Client: Here are the two sequences, numbered sequentially along each chain rather than by an antibody scheme. The target is a PqqD family protein from Vallitalea, possibly one domain of it: MLITRKMGVIDRFEPEEEEYLLYDSNKNRIKILNKTGAYIWSLIPDNEFINVDDITNELNKKFDTQVGNEKIKEDAKLFVSDLIKGEVVVAREE
The binder is a nanobody, and this starting design is the first template: QVQLVESGGGLVQAEGSLRLSCLVSGDIFFVDYMGWYRQAPGKQREFVARIEIDDPINYADSVRGRFTISKDNSKKTLYLQMGSLQPEDTAVYYCRLDAFWVYWGQGTQVTVSS

This is the structural model for those sequences.
Amino acid sequence: MLITRKMGVIDRFEPEEEEYLLYDSNKNRIKILNKTGAYIWSLIPDNEFINVDDITNELNKKFDTQVGNEKIKEDAKLFVSDLIKGEVVVAREE
Amino acid sequence: QVQLVESGGGLVQAEGSLRLSCLVSGDIFFVDYMGWYRQAPGKQREFVARIEIDDPINYADSVRGRFTISKDNSKKTLYLQMGSLQPEDTAVYYCRLDAFWVYWGQGTQVTVSS
Repeated sequence: MLITRKMGVIDRFEPEEEEYLLYDSNKNRIKILNKTGAYIWSLIPDNEFINVDDITNELNKKFDTQVGNEKIKEDAKLFVSDLIKGEVVVAREE
Repeated sequence: QVQLVESGGGLVQAEGSLRLSCLVSGDIFFVDYMGWYRQAPGKQREFVARIEIDDPINYADSVRGRFTISKDNSKKTLYLQMGSLQPEDTAVYYCRLDAFWVYWGQGTQVTVSS
């Protein structure tokens, strides 16, 4: 599965609440990520499509020494599905 | 769907105690931390206490030594034991869960009478 950021989605960090706001200007709504969700978001470009497997590989590198690597991989795929369902990420099959 | 439901609030006399609970329901992602915030009338919401995944516990200075945060993973419940309560602790208390998304509960009212 290939993914990219939807045009018109803007991110902003709110330090007082430690929240990463995703503003979807197409729908005039906000979604809130924590730091780990924001890290996954940072791996998704806005100018090309990437494979979802690249995201899980980067998460493996980041959390390689932590228990539950398989849980993190599964949850990252579910989280990307949430981004697609929330229409802040566009997906296509390959 | 992830939901957070707070309970245990109410009216209490100064120097009294309350225990707040936050029940987490639904399938949650990898958790970075869980915590408590509060909002007094006319004020911004403020941090109270949190437990991070590696179990560092942090408290706001105003509650250190009086409040104790804890969790029971088998019951999927976060607790805030509040002791030596003062009128300035009066607020709506919110549970927060950080697991890729940020989740907030609806809040529970704590009122401390003098």
Where does it sit on the target?

Consultant: On a patch with two characters. The target's helices offer a greasy surface, including Ile40, Leu78 and Phe79, dotted with the acids Asp75 and Asp82. Beside it, a strand and loop bring Glu17, Glu19, Lys31, Ile32, Leu33 and Asn34. The binder reaches this patch mainly with CDR1 and CDR3. In CDR1, Phe29 and Phe30 lie against the helices, and Asp32 hydrogen-bonds to the target's Asn34 and Thr36. In CDR3, Arg96 pairs with Glu17 and Glu19, Phe100 nestles among the helices, and Trp101 and Val102 cover the strand. The structures are computed too, and every effect on binding I describe is a model's prediction, not a laboratory measurement.

Client: Trial 1 makes two mutations in CDR1: phenylalanine 29 to serine and tyrosine 33 to asparagine. How does the pair fare?

Consultant: Computed binding goes down sharply, so the template stays. Phe29 had packed against the target's Asp75, Leu78, Phe79 and Asp82, while Tyr33 had no steady contact. With both changed, the model no longer settles on a reliable placement. Serine is small and polar, so losing the aromatic surface at 29 is a likely factor, though the pair is not separated.

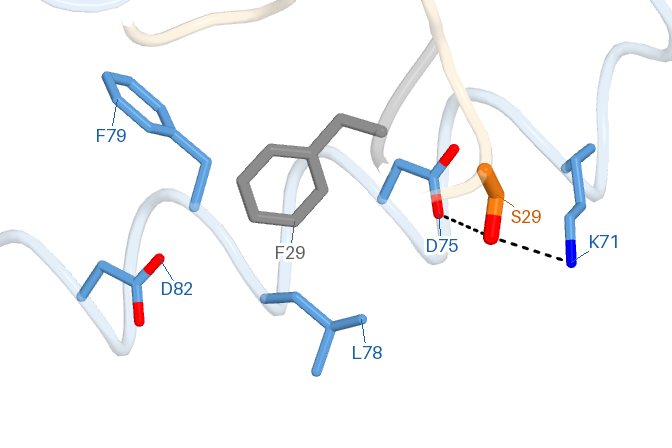
Phenylalanine 29 to serine, with the old side chain in gray, the new one in orange and the target's Lys71, Asp75, Leu78, Phe79 and Asp82 in blue. The close-ups each come from a single predicted structure, whose polar contacts are dashed; a bond that most other predictions lack is treated as absent in the text.

Client: Trial 2 changes aspartate 32 to arginine in CDR1 and aspartate 98 to glutamate in CDR3. What is the effect?

Consultant: The double mutant is a far poorer predicted binder, and the template is unchanged. Asp32 had hydrogen-bonded to the target's Asn34 and Thr36, and Asp98 had rested against Asn34. Neither replacement has a dependable modelled position. Arginine reverses the charge at 32, which probably removes a partner those two polar residues suited; the share due to glutamate 98 is unknown.

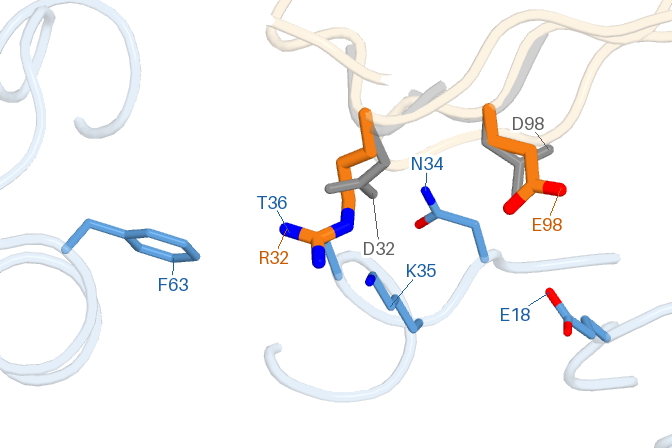
Aspartate 32 to arginine and aspartate 98 to glutamate, laid onto the earlier design's pose, near the target's Glu18, Asn34, Lys35, Thr36 and Phe63.

Client: Trial 3 stays within CDR3: aspartate 98 to leucine and tryptophan 101 to valine. Does the template change?

Consultant: No, this pair is predicted to weaken binding severely. Trp101 had spread over the target's Lys31, Leu33, Phe79 and Leu83 and hydrogen-bonded to Asp82; Asp98 had touched Asn34. The model finds no trustworthy arrangement for the new pair. Valine is much smaller than tryptophan and cannot hydrogen-bond through its side chain, so it plausibly leaves much of that area uncovered.

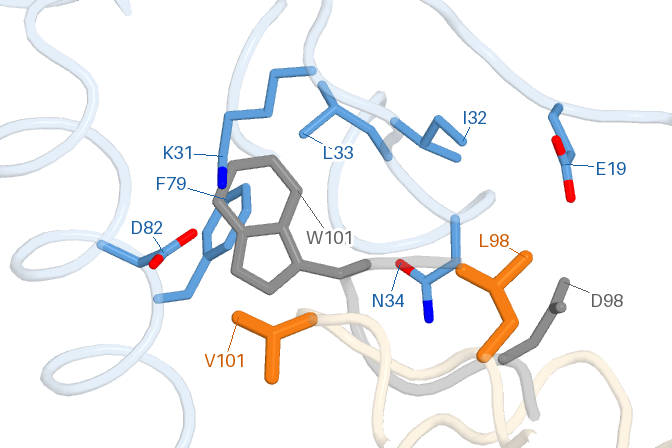
Tryptophan 101 to valine and aspartate 98 to leucine, beside the target's Glu19, Lys31, Ile32, Leu33, Asn34, Phe79 and Asp82.

Client: Trial 4 returns to CDR1, with aspartate 32 to leucine and tyrosine 33 to histidine. Which way does it go?

Consultant: Predicted affinity is far lower, and the template holds. Asp32 still had its hydrogen bonds to the target's Asn34 and Thr36, and a leucine side chain can make none. That is the likelier cause, since Tyr33 had no steady target contact to lose. Still, the mutations came together, and the interface is no longer modelled with confidence.

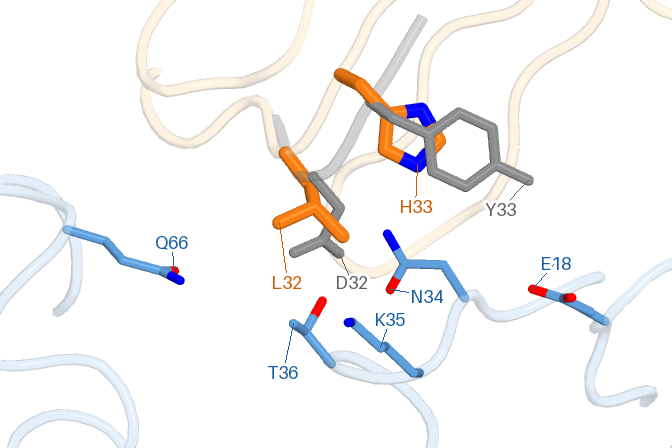
Aspartate 32 to leucine and tyrosine 33 to histidine, near the target's Glu18, Asn34, Lys35, Thr36 and Gln66.

Client: Trial 5 pairs aspartate 32 to glutamate in CDR1 with phenylalanine 100 to tryptophan in CDR3. What happens there?

Consultant: The pair is predicted to boost binding, and both mutations carry forward into a new template. Glu32 keeps the hydrogen bonds to the target's Asn34 and Thr36. Trp100 keeps its backbone pairing with Asn34 and most of its helix packing, gaining Ala76 but losing Gly37. Elsewhere, Val102 picks up Leu33 and Asp98 hydrogen-bonds to Asn34, while Phe29 retreats to Leu78 alone. With gains and losses mixed, the contacts don't show which mutation helps.

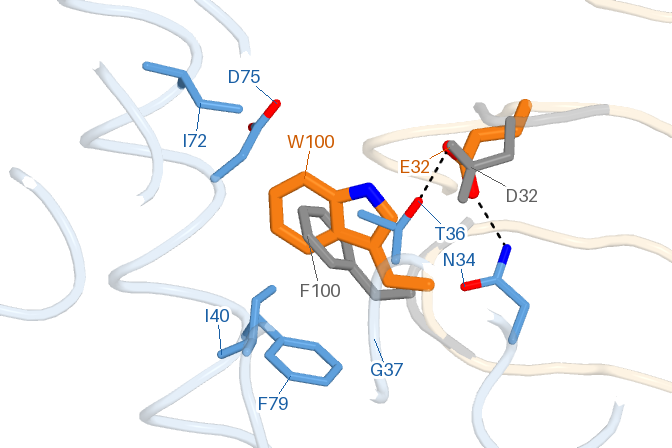
Phenylalanine 100 to tryptophan and aspartate 32 to glutamate, with the target's Asn34, Thr36, Gly37, Ile40, Ile72, Asp75 and Phe79.

Client: On that template, trial 6 changes phenylalanine 29 to valine in CDR1 and arginine 96 to threonine in CDR3. What is the result?

Consultant: Computed binding drops steeply, so neither mutation is kept. Phe29 had packed on the target's Leu78. Arg96 had formed salt bridges with Glu17 and Glu19 and a hydrogen bond to the backbone of Glu17. The prediction no longer offers a firm pose. Threonine has no charge to answer those glutamates, a probable part of the loss; valine's smaller surface may add to it.

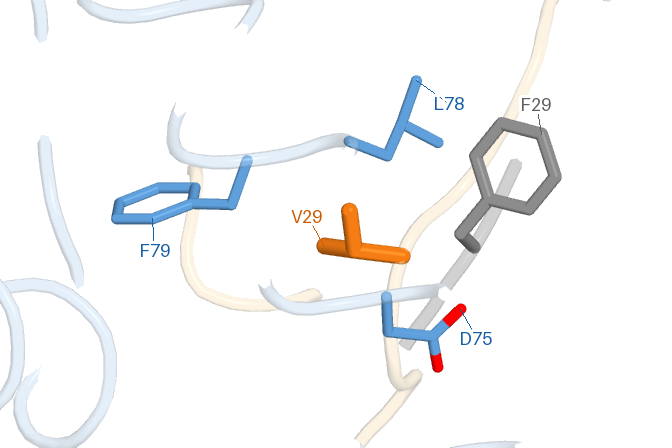
Phenylalanine 29 to valine, facing the target's Asp75, Leu78 and Phe79.

Client: Trial 7 takes glutamate 32 back to aspartate and changes arginine 96 to serine. Does that do any better?

Consultant: It doesn't: this is a much poorer predicted binder than the template, which stays. Glu32 had bonded to the target's Asn34 and Thr36, and Arg96 had its charged contacts with Glu17 and Glu19. The new placements are too uncertain to read. Aspartate 32 made the same hydrogen bonds in the starting design, so the uncharged serine is the stronger suspect, but the trial doesn't prove it.

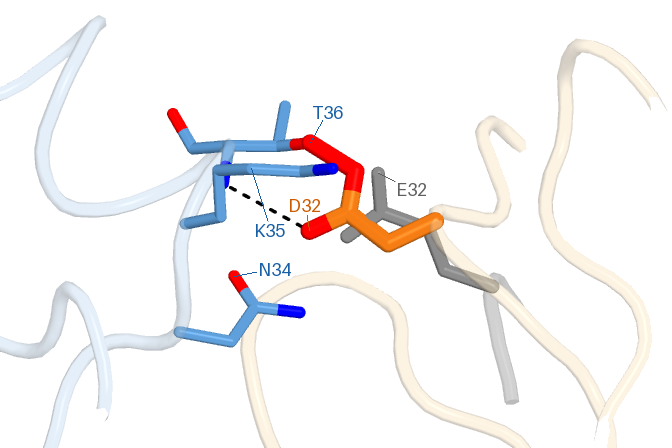
Glutamate 32 to aspartate, near the target's Asn34, Lys35 and Thr36.

Client: Trial 8 brings in two tyrosines, glutamate 32 to tyrosine in CDR1 and valine 102 to tyrosine in CDR3. How do they score?

Consultant: Together they are predicted to diminish binding greatly, and the template remains. Glu32 had its two hydrogen-bonding partners on the target. Val102 had paired backbone to backbone with Ile32 and packed on Ile32, Leu33 and Asn34. Confidence in the whole arrangement is lost. Tyrosine is bulkier than valine and lacks glutamate's charge, so either position could be at fault.

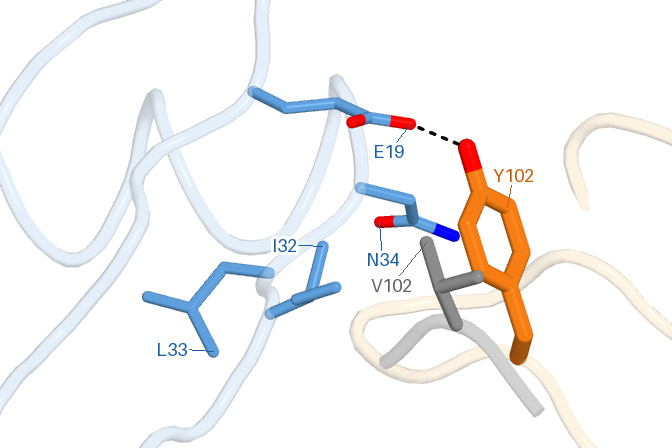
Valine 102 to tyrosine, beside the target's Glu19, Ile32, Leu33 and Asn34.

Client: Trial 9 swaps aromatics: phenylalanine 30 to tyrosine in CDR1 and tryptophan 100 to phenylalanine in CDR3. What changes?

Consultant: Predicted affinity is essentially level, so the template is not replaced. Tyr30 keeps the target's Asp75 and Phe79, adds Leu78 and hydrogen-bonds to Asp82. Phe100 holds its predecessor's contacts and regains Gly37. Meanwhile, Trp101 loses its own contacts with Asp82, including a hydrogen bond, and touches Leu22 instead. The gain at 30 may simply be offset by the loss at 101.

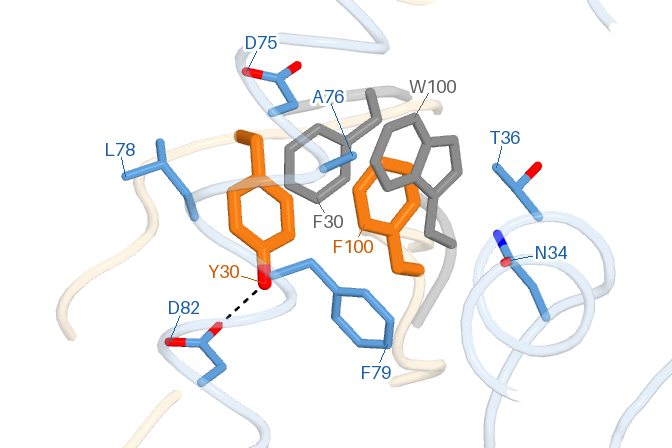
Tryptophan 100 to phenylalanine and phenylalanine 30 to tyrosine, with the target's Asn34, Thr36, Asp75, Ala76, Leu78, Phe79 and Asp82.

Client: Trial 10 combines phenylalanine 30 to arginine in CDR1 with aspartate 98 to asparagine in CDR3. Where does that leave us?

Consultant: With a new template, because the pair is a better predicted binder and both mutations are kept. Phe30 had packed on the target's Asp75 and Phe79; Arg30 lies on Ile72 and Asp75 and forms a salt bridge with Asp75. Opposite charges make that a reasonable source of the gain. Phe29 also recovers Asp75 and Phe79. Asn98, by contrast, keeps only a slight touch on Asn34, without the hydrogen bond Asp98 had.

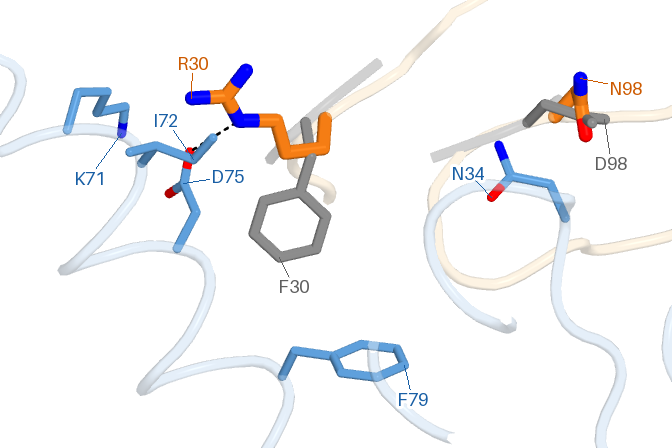
Phenylalanine 30 to arginine and aspartate 98 to asparagine, with the target's Asn34, Lys71, Ile72, Asp75 and Phe79.

Client: Trial 11 alters two arginines: arginine 30 to glutamine and arginine 96 to isoleucine. What do the predictions say?

Consultant: They put computed binding far down, and the template stands. Arg30 had its salt bridge with the target's Asp75; Arg96 had one with Glu19 and a hydrogen bond to the backbone of Glu17. Neither new side chain carries a charge, so both salt bridges become impossible, which probably explains much of the fall. No convincing pose remains to show more.

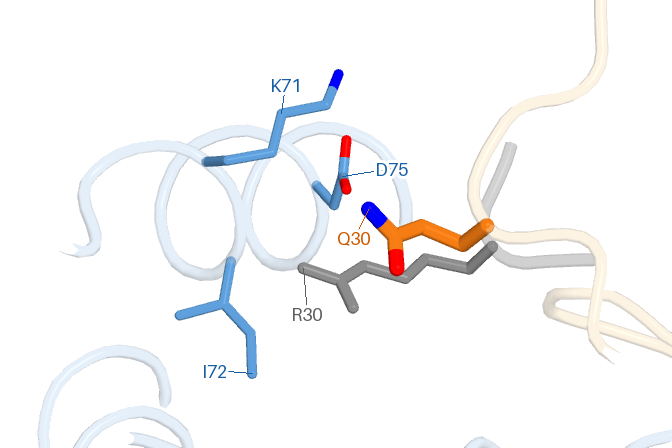
Arginine 30 to glutamine, laid onto the earlier design's pose, near the target's Lys71, Ile72 and Asp75.

Client: Trial 12 changes neighbours in CDR3, alanine 99 to proline and tryptophan 100 to leucine. Is the loop tolerant of that?

Consultant: Not by this prediction: binding is expected to be much weaker, and the template stays. The backbone of Ala99 had hydrogen-bonded to the target's Asn34, and Trp100 had filled a broad area from Thr36 to Phe79. The model can't place the altered loop securely. Proline restricts the backbone and leucine is smaller and not aromatic, so both are plausible contributors.

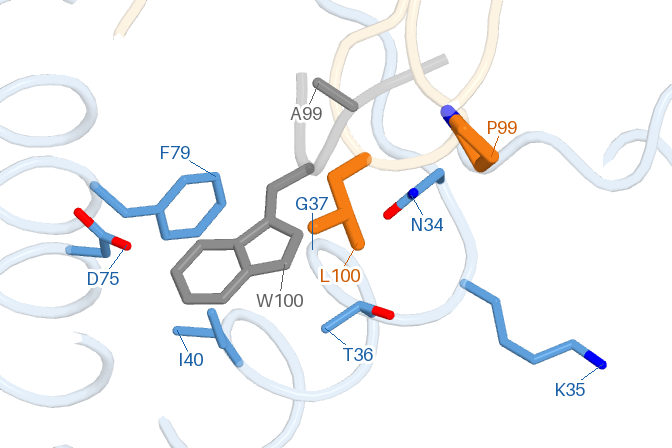
Tryptophan 100 to leucine and alanine 99 to proline, laid onto the earlier design's pose, near the target's Asn34, Lys35, Thr36, Gly37, Ile40, Asp75 and Phe79.

Client: Trial 13 puts phenylalanine at both of those positions: alanine 99 to phenylalanine and tryptophan 100 to phenylalanine. How does that compare?

Consultant: Again the variant is a far poorer predicted binder, with no change of template. Position 99 had contributed its backbone hydrogen bond to the target's Asn34, and Trp100 its wide helix packing. Neither is confidently modelled now. Phenylalanine 100 was tolerated in trial 9, on an earlier template, so the bulk added at 99 is the likelier problem.

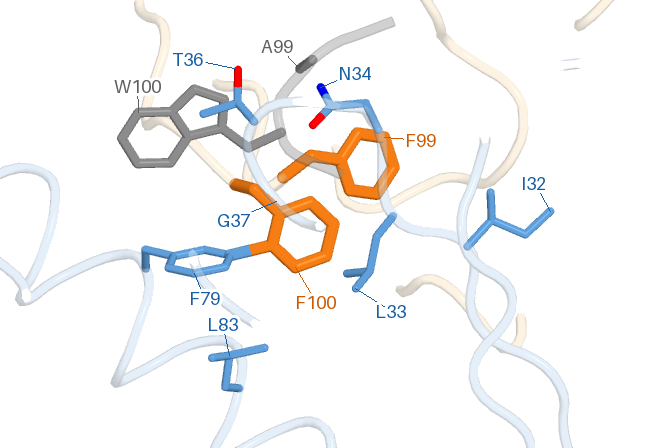
Tryptophan 100 to phenylalanine and alanine 99 to phenylalanine, near the target's Ile32, Leu33, Asn34, Thr36, Gly37, Phe79 and Leu83.

Client: Trial 14 is in CDR1, with arginine 30 to leucine and glutamate 32 to aspartate. What is the verdict?

Consultant: The pair is predicted to weaken binding by a wide margin, so the template is kept. Here the new contacts can be read. Leu30 still packs on the target's Asp75, and on Phe79, but the salt bridge is gone. Asp32 only grazes Asn34, without the hydrogen bonds to Asn34 and Thr36. Lost polar and charged contacts fit the drop, though not which mutation matters more.

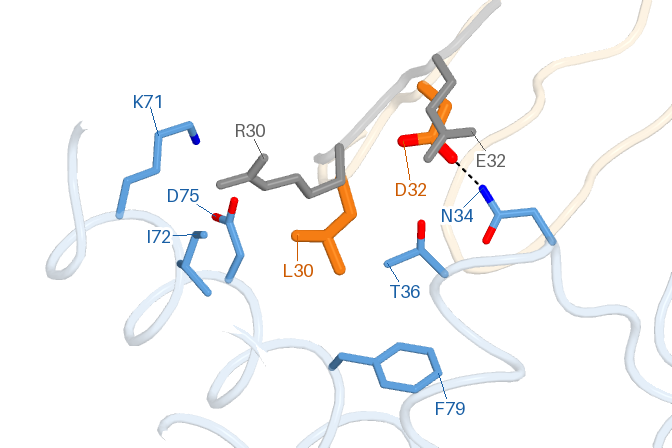
Arginine 30 to leucine and glutamate 32 to aspartate, with the target's Asn34, Thr36, Lys71, Ile72, Asp75 and Phe79.

Client: Trial 15 spans both loops: glutamate 32 to methionine and tryptophan 100 to threonine. What follows?

Consultant: A large fall in predicted affinity, and the same template. Glu32 had its hydrogen bonds to the target's Asn34 and Thr36; Trp100 had packed across residues including Ile40, Ile72 and Phe79. Methionine has no acid group and threonine little greasy surface, so each plausibly costs something. The prediction gives no reliable view of the altered interface.

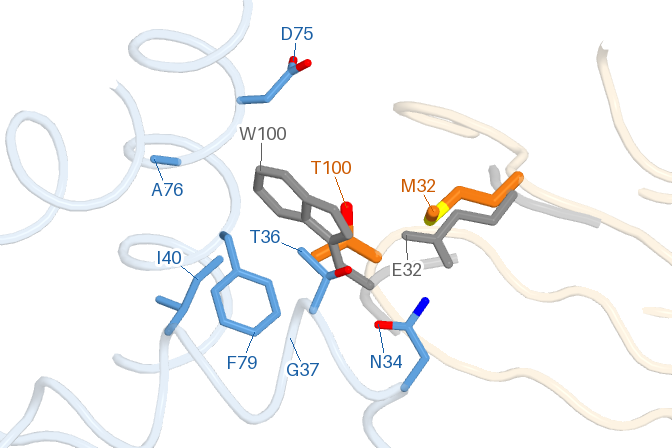
Tryptophan 100 to threonine and glutamate 32 to methionine, laid onto the earlier design's pose, near the target's Asn34, Thr36, Gly37, Ile40, Asp75, Ala76 and Phe79.

Client: Trial 16 changes phenylalanine 29 to tyrosine in CDR1 and alanine 99 to glycine in CDR3. What is its effect?

Consultant: Computed binding goes up, and both mutations join the template. Tyr29 retains the packing on the target's Asp75, Leu78 and Phe79 and adds a hydrogen bond to Asp82, a likely benefit of keeping the ring while gaining a hydroxyl. Gly99 preserves the backbone hydrogen bond to Asn34, and Asn98 now hydrogen-bonds there too. Trp101 gives up its hydrogen bond to Asp82. Glycine's own share is unresolved.

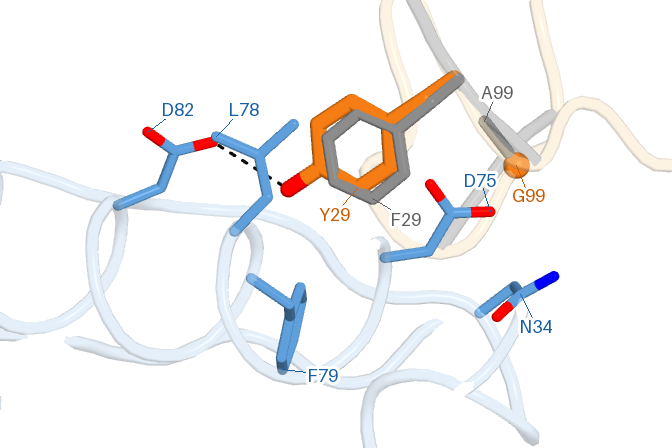
Phenylalanine 29 to tyrosine and alanine 99 to glycine, with the target's Asn34, Asp75, Leu78, Phe79 and Asp82.

Client: Are there further trials, or is this the overall best?

Consultant: That was the last, so this template is the overall best, and it is a far better predicted binder than the starting design. Its sequence is: QVQLVESGGGLVQAEGSLRLSCLVSGDIYRVEYMGWYRQAPGKQREFVARIEIDDPINYADSVRGRFTISKDNSKKTLYLQMGSLQPEDTAVYYCRLNGWWVYWGQGTQVTVSS

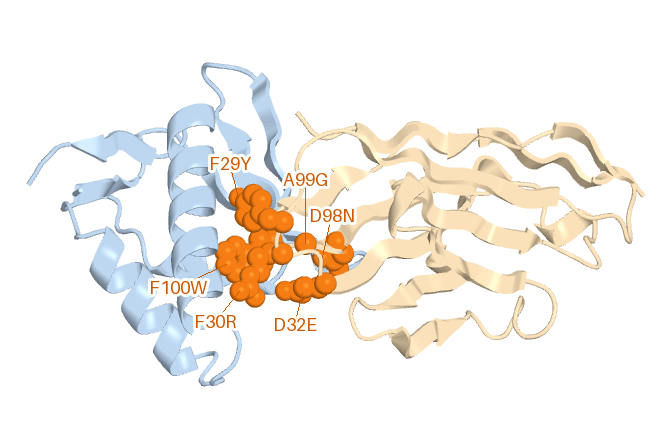
The whole final complex, with the target in pale blue, the binder in pale orange and the side chains that differ from the start as orange spheres.

Client: So what does this target want from a binder?

Consultant: The predictions favor a greasy, aromatic core ringed by well-placed charges. At 29, an aromatic side chain suits the target's Leu78 and Phe79, and tyrosine can also reach Asp82; serine and valine appear only in losing pairs. Position 100 favors a large aromatic: tryptophan is in the best design, phenylalanine came out level once, and leucine and threonine fell in pairs. Trp101 and Val102 cover the strand, and their only replacements, valine and tyrosine respectively, were in failing pairs.

For charge, keep arginine at 96 to face Glu17 and Glu19; threonine, serine and isoleucine all came with steep losses. Arginine at 30 matches Asp75, though its gain arrived alongside asparagine 98. At 32, favor an acid for Asn34 and Thr36. Glutamate is in the best design, but whether it beats aspartate was never isolated.

At 99, keep the residue small, since its backbone meets Asn34, and avoid proline or phenylalanine. Above all, avoid trading the acid at 32 or the arginines for uncharged side chains, or shrinking the aromatics. Because every trial paired mutations, these remain leanings to test one at a time.